# Designing a nanobody against a bacterial methenyltetrahydrofolate cyclohydrolase

The nanobody covered a largely acidic surface of this bacterial enzyme, made up of a helix, the aspartate-rich loop after it and a few neighboring residues. Every structure and every effect on binding described here was a computational prediction, not an experimental measurement.

Target sequence: MTGRHVLSKFGQEIAETVAQIKSNGKRAPHLAAILVGNDGPSQNYVAMKARDCDEVGFNSTVIRMKETISEEKLLDKIAELNADDDIDGFIVQLPLPTHMDENKVILAIDPKKDMDGFCPENVGK

Starting nanobody: EVQLVESGGGLVQAGGSLRLSCVASGIDVSDYSLAWYRQPPGNERDWVATIGRRRIEYADSVKGRFTVSRDNAKNTLYLQMNSLEPEDTATYYCWDIRNEIWGQGTLVTVSS

Numbering runs sequentially along each chain and follows no antibody scheme. Mutations were always in the nanobody, and each variant was built on and compared with the current lead, the best design up to that point.

## 1. S33R and I97R

In CDR1, S33 hydrogen-bonded to target D85 and the backbone of A83 and D85; in CDR3, I97 packed against target D84. The calculation favored replacing both with arginine, and this variant became the current lead. R33 made no steady contact, whereas R97 packed against target D84 and I87 and formed a salt bridge with D84. That charge pairing was the likelier source of the gain.

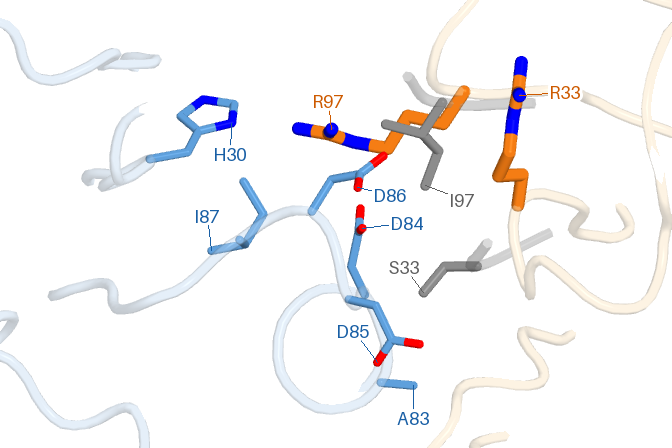
I97R and S33R near target D84, D85 and I87, with old side chains gray, new ones orange and target residues blue. Dashes in these pictures mark polar contacts in a single prediction; the text follows the consensus of the predictions, so the two can differ.

## 2. G52S and R55K

In CDR2, G52 grazed target A83 and D85, while R55 lay against target N82, A83 and D110, forming a salt bridge with D110. The result was a large predicted loss, with no reliable binding pose. Serine may have crowded a tight spot, or lysine may have substituted poorly for arginine's flat guanidinium group.

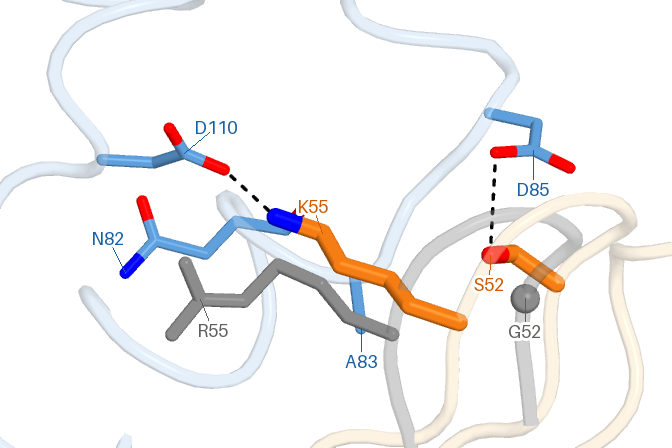
R55K and G52S with target N82, A83, D85 and D110.

## 3. T50E and R54S

T50 of CDR2 rested on target A83, and R54 paired with target D110 while lying against the like-charged K112. This variant was strongly disfavored by the calculation and could not be placed confidently. Adding a carboxylate and removing a positive charge plausibly suited the acidic surface badly.

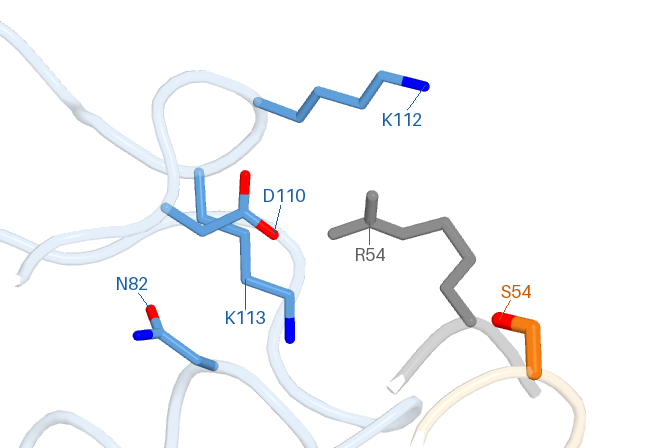
R54S, with the variant laid onto the earlier design's pose, near target D110 and K112.

## 4. E57S and R98I

E57 of CDR2 packed against target A79 and A83, and R98 of CDR3 formed a salt bridge with target D86. A large predicted loss followed. No dependable pose emerged, so losing the D86 pairing was only a possible explanation.

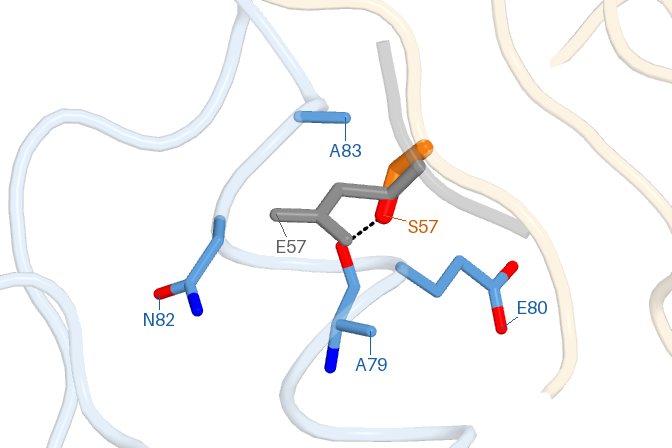
E57S beside target A79 and A83.

## 5. E57A and R97I

E57 lay on target A79 and A83, while R97 touched target I87 and paired with D84. The calculation strongly disfavored this combination. A57 reached only A79, I97 merely packed against D84, and nanobody R54 left target K112. Losing the D84 salt bridge probably mattered, consistent with variant 1.

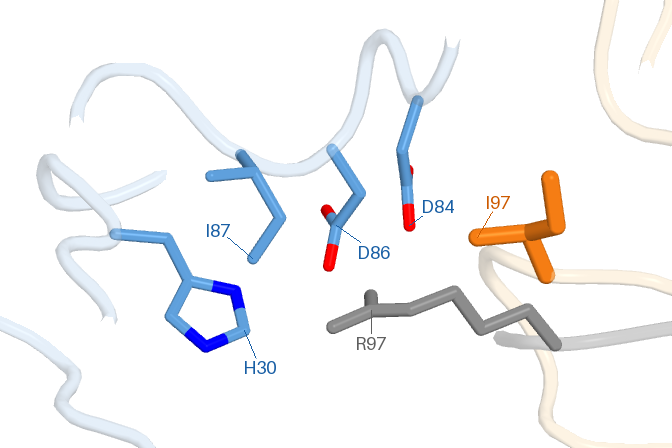
R97I with target D84, D86 and I87.

## 6. R55N and E57I

Both mutations removed side chains resting on target A83; R55 also reached target N82 and D110, and E57 reached A79. The predicted loss was large, and the pose was uncertain. Asparagine may have been too short at 55, or branched isoleucine awkward against the helix.

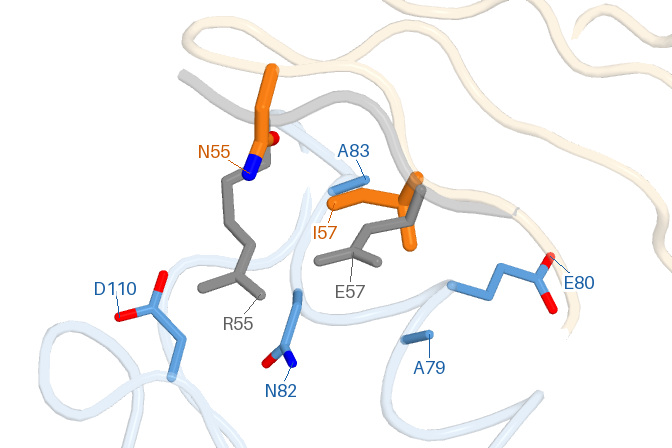
E57I and R55N, with the variant laid onto the earlier design's pose, near target A79, N82, A83 and D110.

## 7. R33S and E57A

R33 had no stable partner, and E57 packed against target A79 and A83. This pair gave a predicted gain and became the current lead, retaining R97.

The restored S33 packed against target D84 and D85 and hydrogen-bonded to D85, including its backbone. A57 touched target A79. Nanobody R98 gained packing against target R27, while R54 lost its contacts with target D110 and K112, and R55 stopped packing against D110 but kept the salt bridge. The recovered hydrogen bonds and the removal of a negative charge could both have helped. Since E57A also appeared in variant 5, that earlier loss more likely came from R97I.

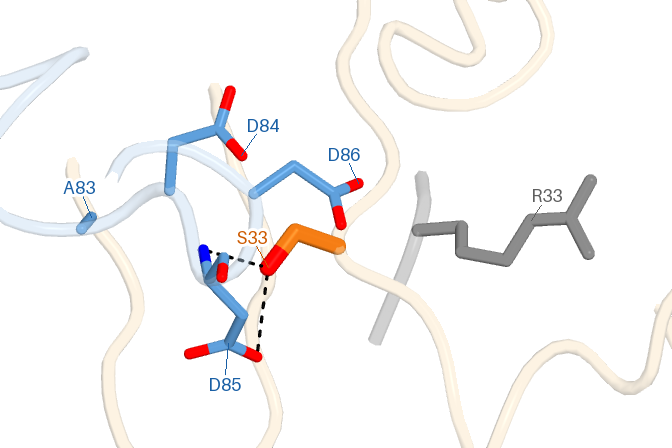
R33S beside target A83, D84, D85 and D86.

## 8. S33Y and A59R

S33 hydrogen-bonded to target D85, and A59 of CDR2 only brushed target D76. The variant was heavily disfavored by the calculation. R59 formed a salt bridge with D76, and nanobody R97 gained contact with target D86, but Y33 packed against D84 and D85 without hydrogen bonds. Nanobody R53 and D60 also lost packing against target D85 and E72, respectively. The bulkier residues may have shifted the interface at a cost the new salt bridge could not repay.

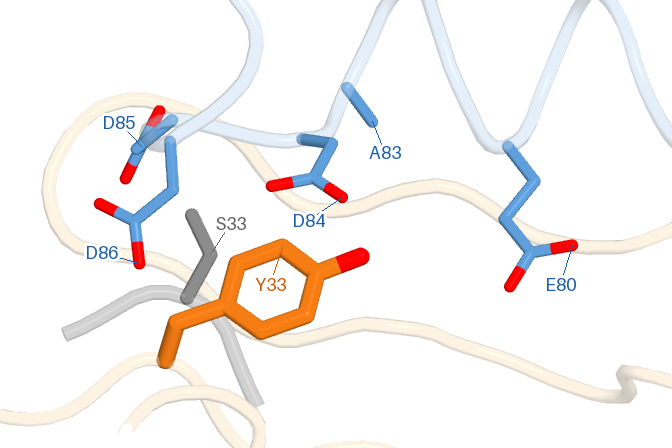
S33Y with target A83, D84 and D85.

## 9. T50M and R55M

T50 touched target A83; R55 packed against target N82 and A83, hydrogen-bonded to the N82 backbone and paired with D110. Predicted binding was essentially unchanged, and the current lead stayed. M50 spread across target E80, A83 and D84, while M55 kept the N82 and A83 packing without the polar bonds. Broader packing may have offset those losses.

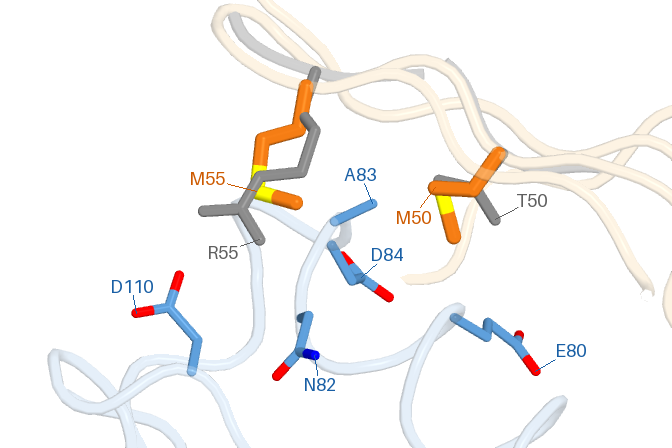
R55M and T50M with target E80, N82, A83, D84 and D110.

## 10. G52T and R55K

G52 sat at the edge of contact with target A83 and D85, and R55 spanned target N82, A83 and D110. Together these mutations produced a large predicted loss. T52 pressed against D85, and K55 kept the N82 backbone bond but lost D110. Nanobody S33 lost a hydrogen bond to D85 and its packing on D84, and T50 left A83. A side chain at 52 may have pushed its neighbors away from the target.

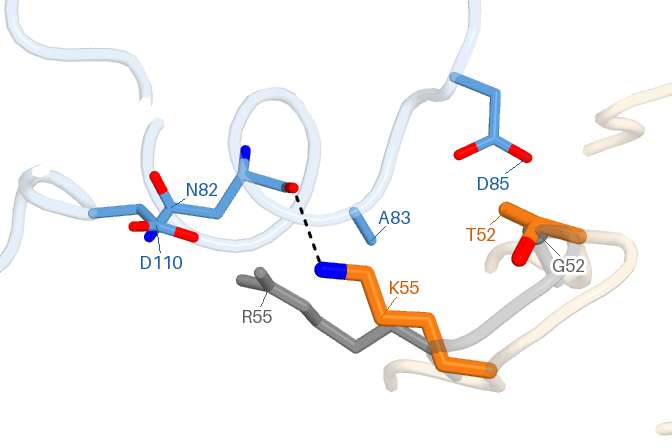
R55K and G52T with target N82, A83, D85 and D110.

## 11. T50Q and R53E

T50 rested on target A83, while R53 of CDR2 packed against target D85 and hydrogen-bonded to it through its own backbone. The calculation rated this variant about level with the current lead, which was retained. Q50 reached A83 and D84. E53 kept the backbone bond despite placing like charges together, although nanobody S33 lost a hydrogen bond to D85. Position 53 seemed to depend more on its main chain than on its charge.

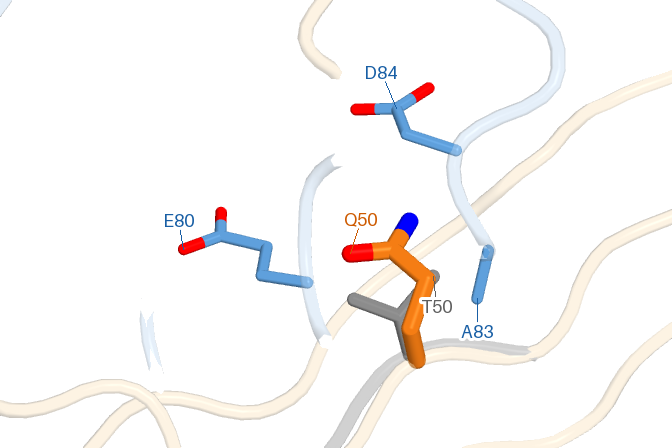
T50Q beside target E80, A83 and D84.

## 12. G52P and R97T

G52 lightly touched target A83 and D85. In the current lead, R97 formed salt bridges with both target E80 and D84 and packed against I87. The calculation disfavored the pair by a wide margin and gave no trustworthy pose. Proline could have distorted CDR2, and threonine could not supply arginine's charge or reach.

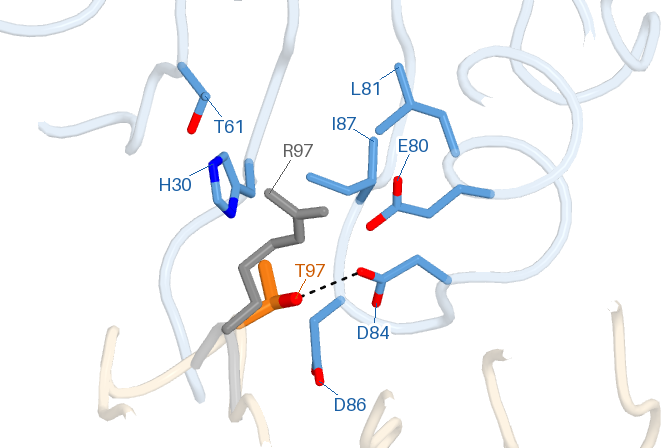
R97T with target E80, D84 and I87.

## 13. S33I and R98D

S33 hydrogen-bonded to target D85, while R98 paired with target D86 and lay against the like-charged R27. A large predicted loss resulted, without a credible pose. Isoleucine lacked serine's hydroxyl, and aspartate at 98 may have been repelled by D86.

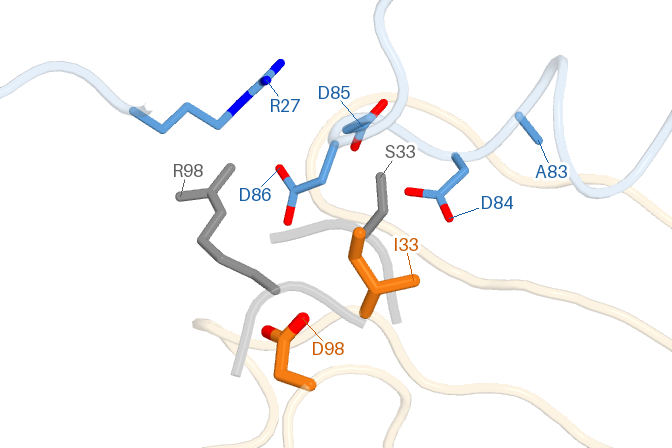
S33I and R98D with target R27, D84, D85 and D86.

## 14. R53Y and A57S

R53 packed against target D85 and bonded to it through the backbone, and A57 touched target A79. This variant was disfavored by the calculation. Y53 kept the backbone bond but not the packing, and S57 hydrogen-bonded to the A79 backbone. These modest contact changes did not clearly explain the loss.

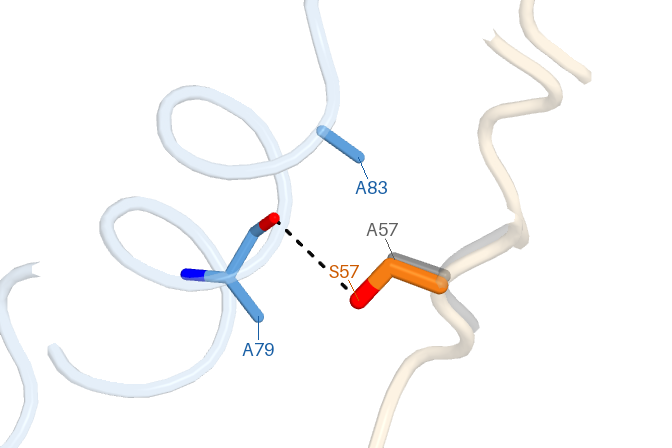
A57S beside target A79 and A83.

## 15. R55K and A57I

R55 engaged target N82, A83 and D110, and A57 rested on target A79. The predicted loss was large, and no pose was convincing. Isoleucine may have crowded the helix, but lysine at 55 had also appeared in earlier losses, so the two effects could not be separated.

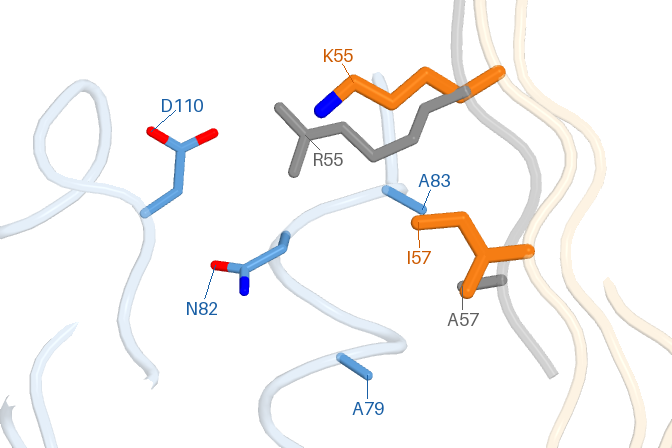
R55K and A57I with target A79, N82, A83 and D110.

## 16. R53G and R97Y

R53 contacted target D85, and R97 paired with target E80 and D84 while touching I87. There was no appreciable predicted gain or loss, so the current lead remained. G53 preserved the backbone bond to D85. Y97 hydrogen-bonded to E80 and packed against E80 and D84, while nanobody R98 lost its packing on target R27. A large polar ring could apparently stand in for the salt bridges.

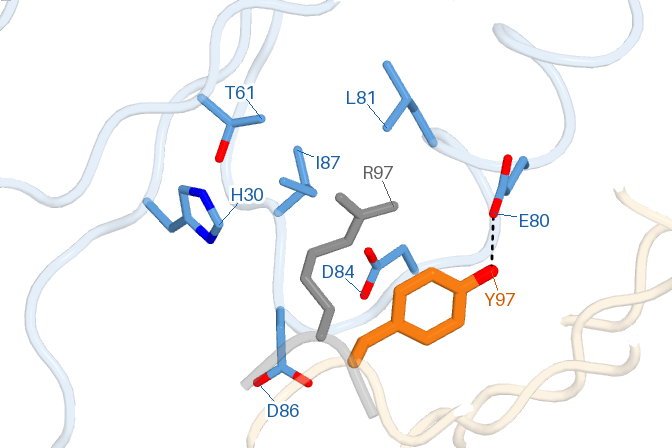
R97Y with target E80, D84 and I87.

## 17. R53G and R97N

The same two arginines were replaced, R53 at target D85 and R97 at target E80, D84 and I87. The outcome was a predicted loss. G53 again kept its backbone bond, but N97 made only a hydrogen bond to D84. Because this variant differed from variant 16 only at 97, the comparison isolated tyrosine's advantage over asparagine, probably its reach and packing.

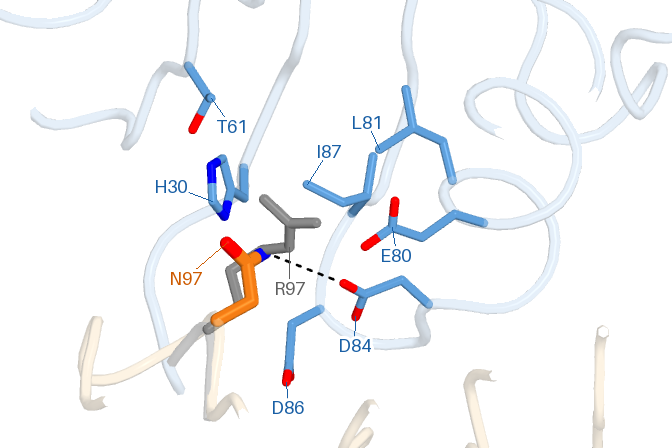
R97N with target E80, D84 and I87.

## 18. S33D and R55K

S33 packed against target D84 and D85 and hydrogen-bonded to D85, while R55 bonded to target N82 and D110. The calculation disfavored this pair. K55 retained both polar links, but D33, though still bonded to the D85 backbone, brought a negative charge close to D84 and D85. Nanobody R53 traded its D85 contacts for a salt bridge with target D86, and T50 left target A83. Repulsion at 33 plausibly unsettled these neighbors.

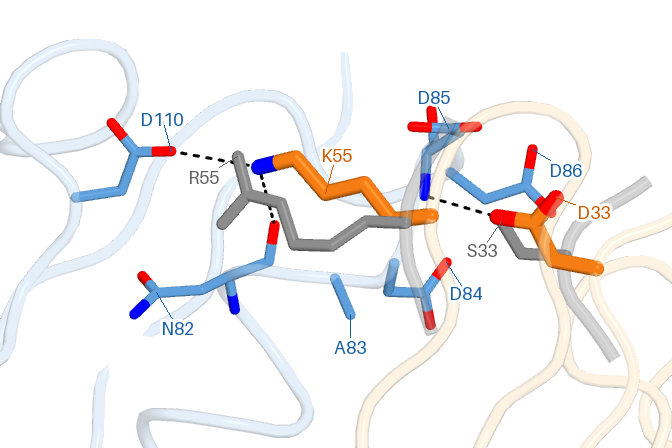
S33D and R55K with target N82, D84, D85 and D110.

## 19. A57F and R98H

A57 touched target A79, and R98 packed against target R27 and D86, forming a salt bridge with D86. This variant brought a large predicted loss and had no reliable pose. Phenylalanine may have been too bulky for the helix face, and mostly neutral histidine was probably a poor partner for D86.

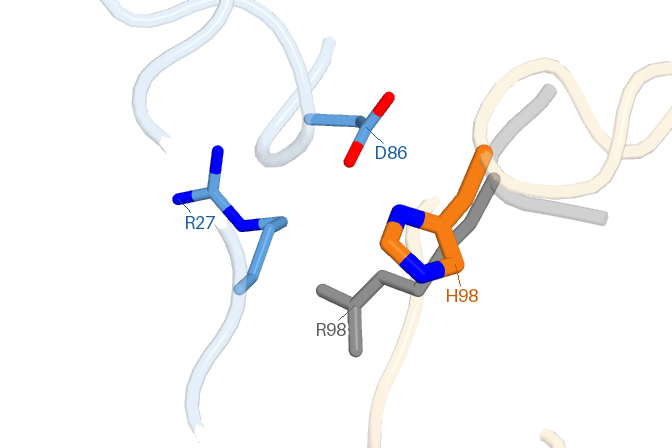
R98H beside target R27 and D86.

## What the predictions favor against this target

Variant 7 was the best design overall. It carried I97R and E57A relative to the start and was favored over it by the calculation, with a moderately confident modelled interface.

Final nanobody: EVQLVESGGGLVQAGGSLRLSCVASGIDVSDYSLAWYRQPPGNERDWVATIGRRRIAYADSVKGRFTVSRDNAKNTLYLQMNSLEPEDTATYYCWDRRNEIWGQGTLVTVSS

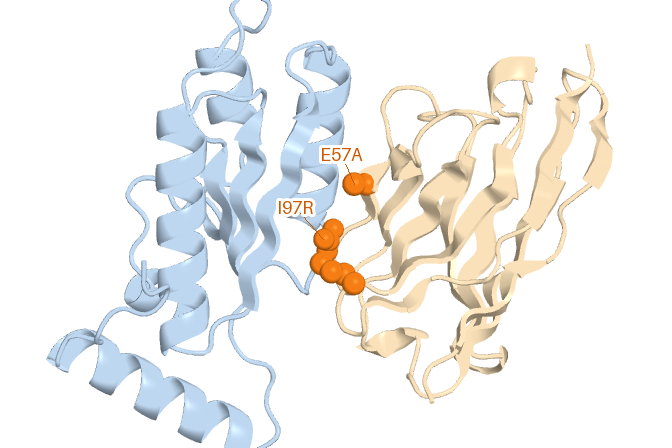
The whole final complex, with the target pale blue, the nanobody pale orange and the side chains that differ from the start as orange spheres.

Because mutations came in pairs, most preferences at single positions remained inferences. The predictions favored long, positive CDR3 side chains facing the target's acids: R97 against E80 and D84, and R98 against D86. Tyrosine was tolerated at 97, whereas shorter replacements there, and every replacement at 98, accompanied losses.

Small nanobody residues were preferred at the close approaches: S33 hydrogen-bonding to target D85, G52 beside target A83 and D85, and A57 on target A79. R55 linked target N82, A83 and D110, with methionine tolerated alongside T50M. Position 50 accepted longer neutral side chains over target A83, and position 53 appeared to contribute mainly a backbone bond to target D85. Framework residues were never varied but completed the modelled interface, with Y37 and W47 on the target helix and E44 and D46 pairing with target K66 and K73.

The predictions argued against bulk at 52 or 57, against tyrosine or isoleucine in place of serine at 33, and against lysine at 55, which appeared only in losing variants. Added acids at 33, 50 or 98 also accompanied losses on this already acidic surface.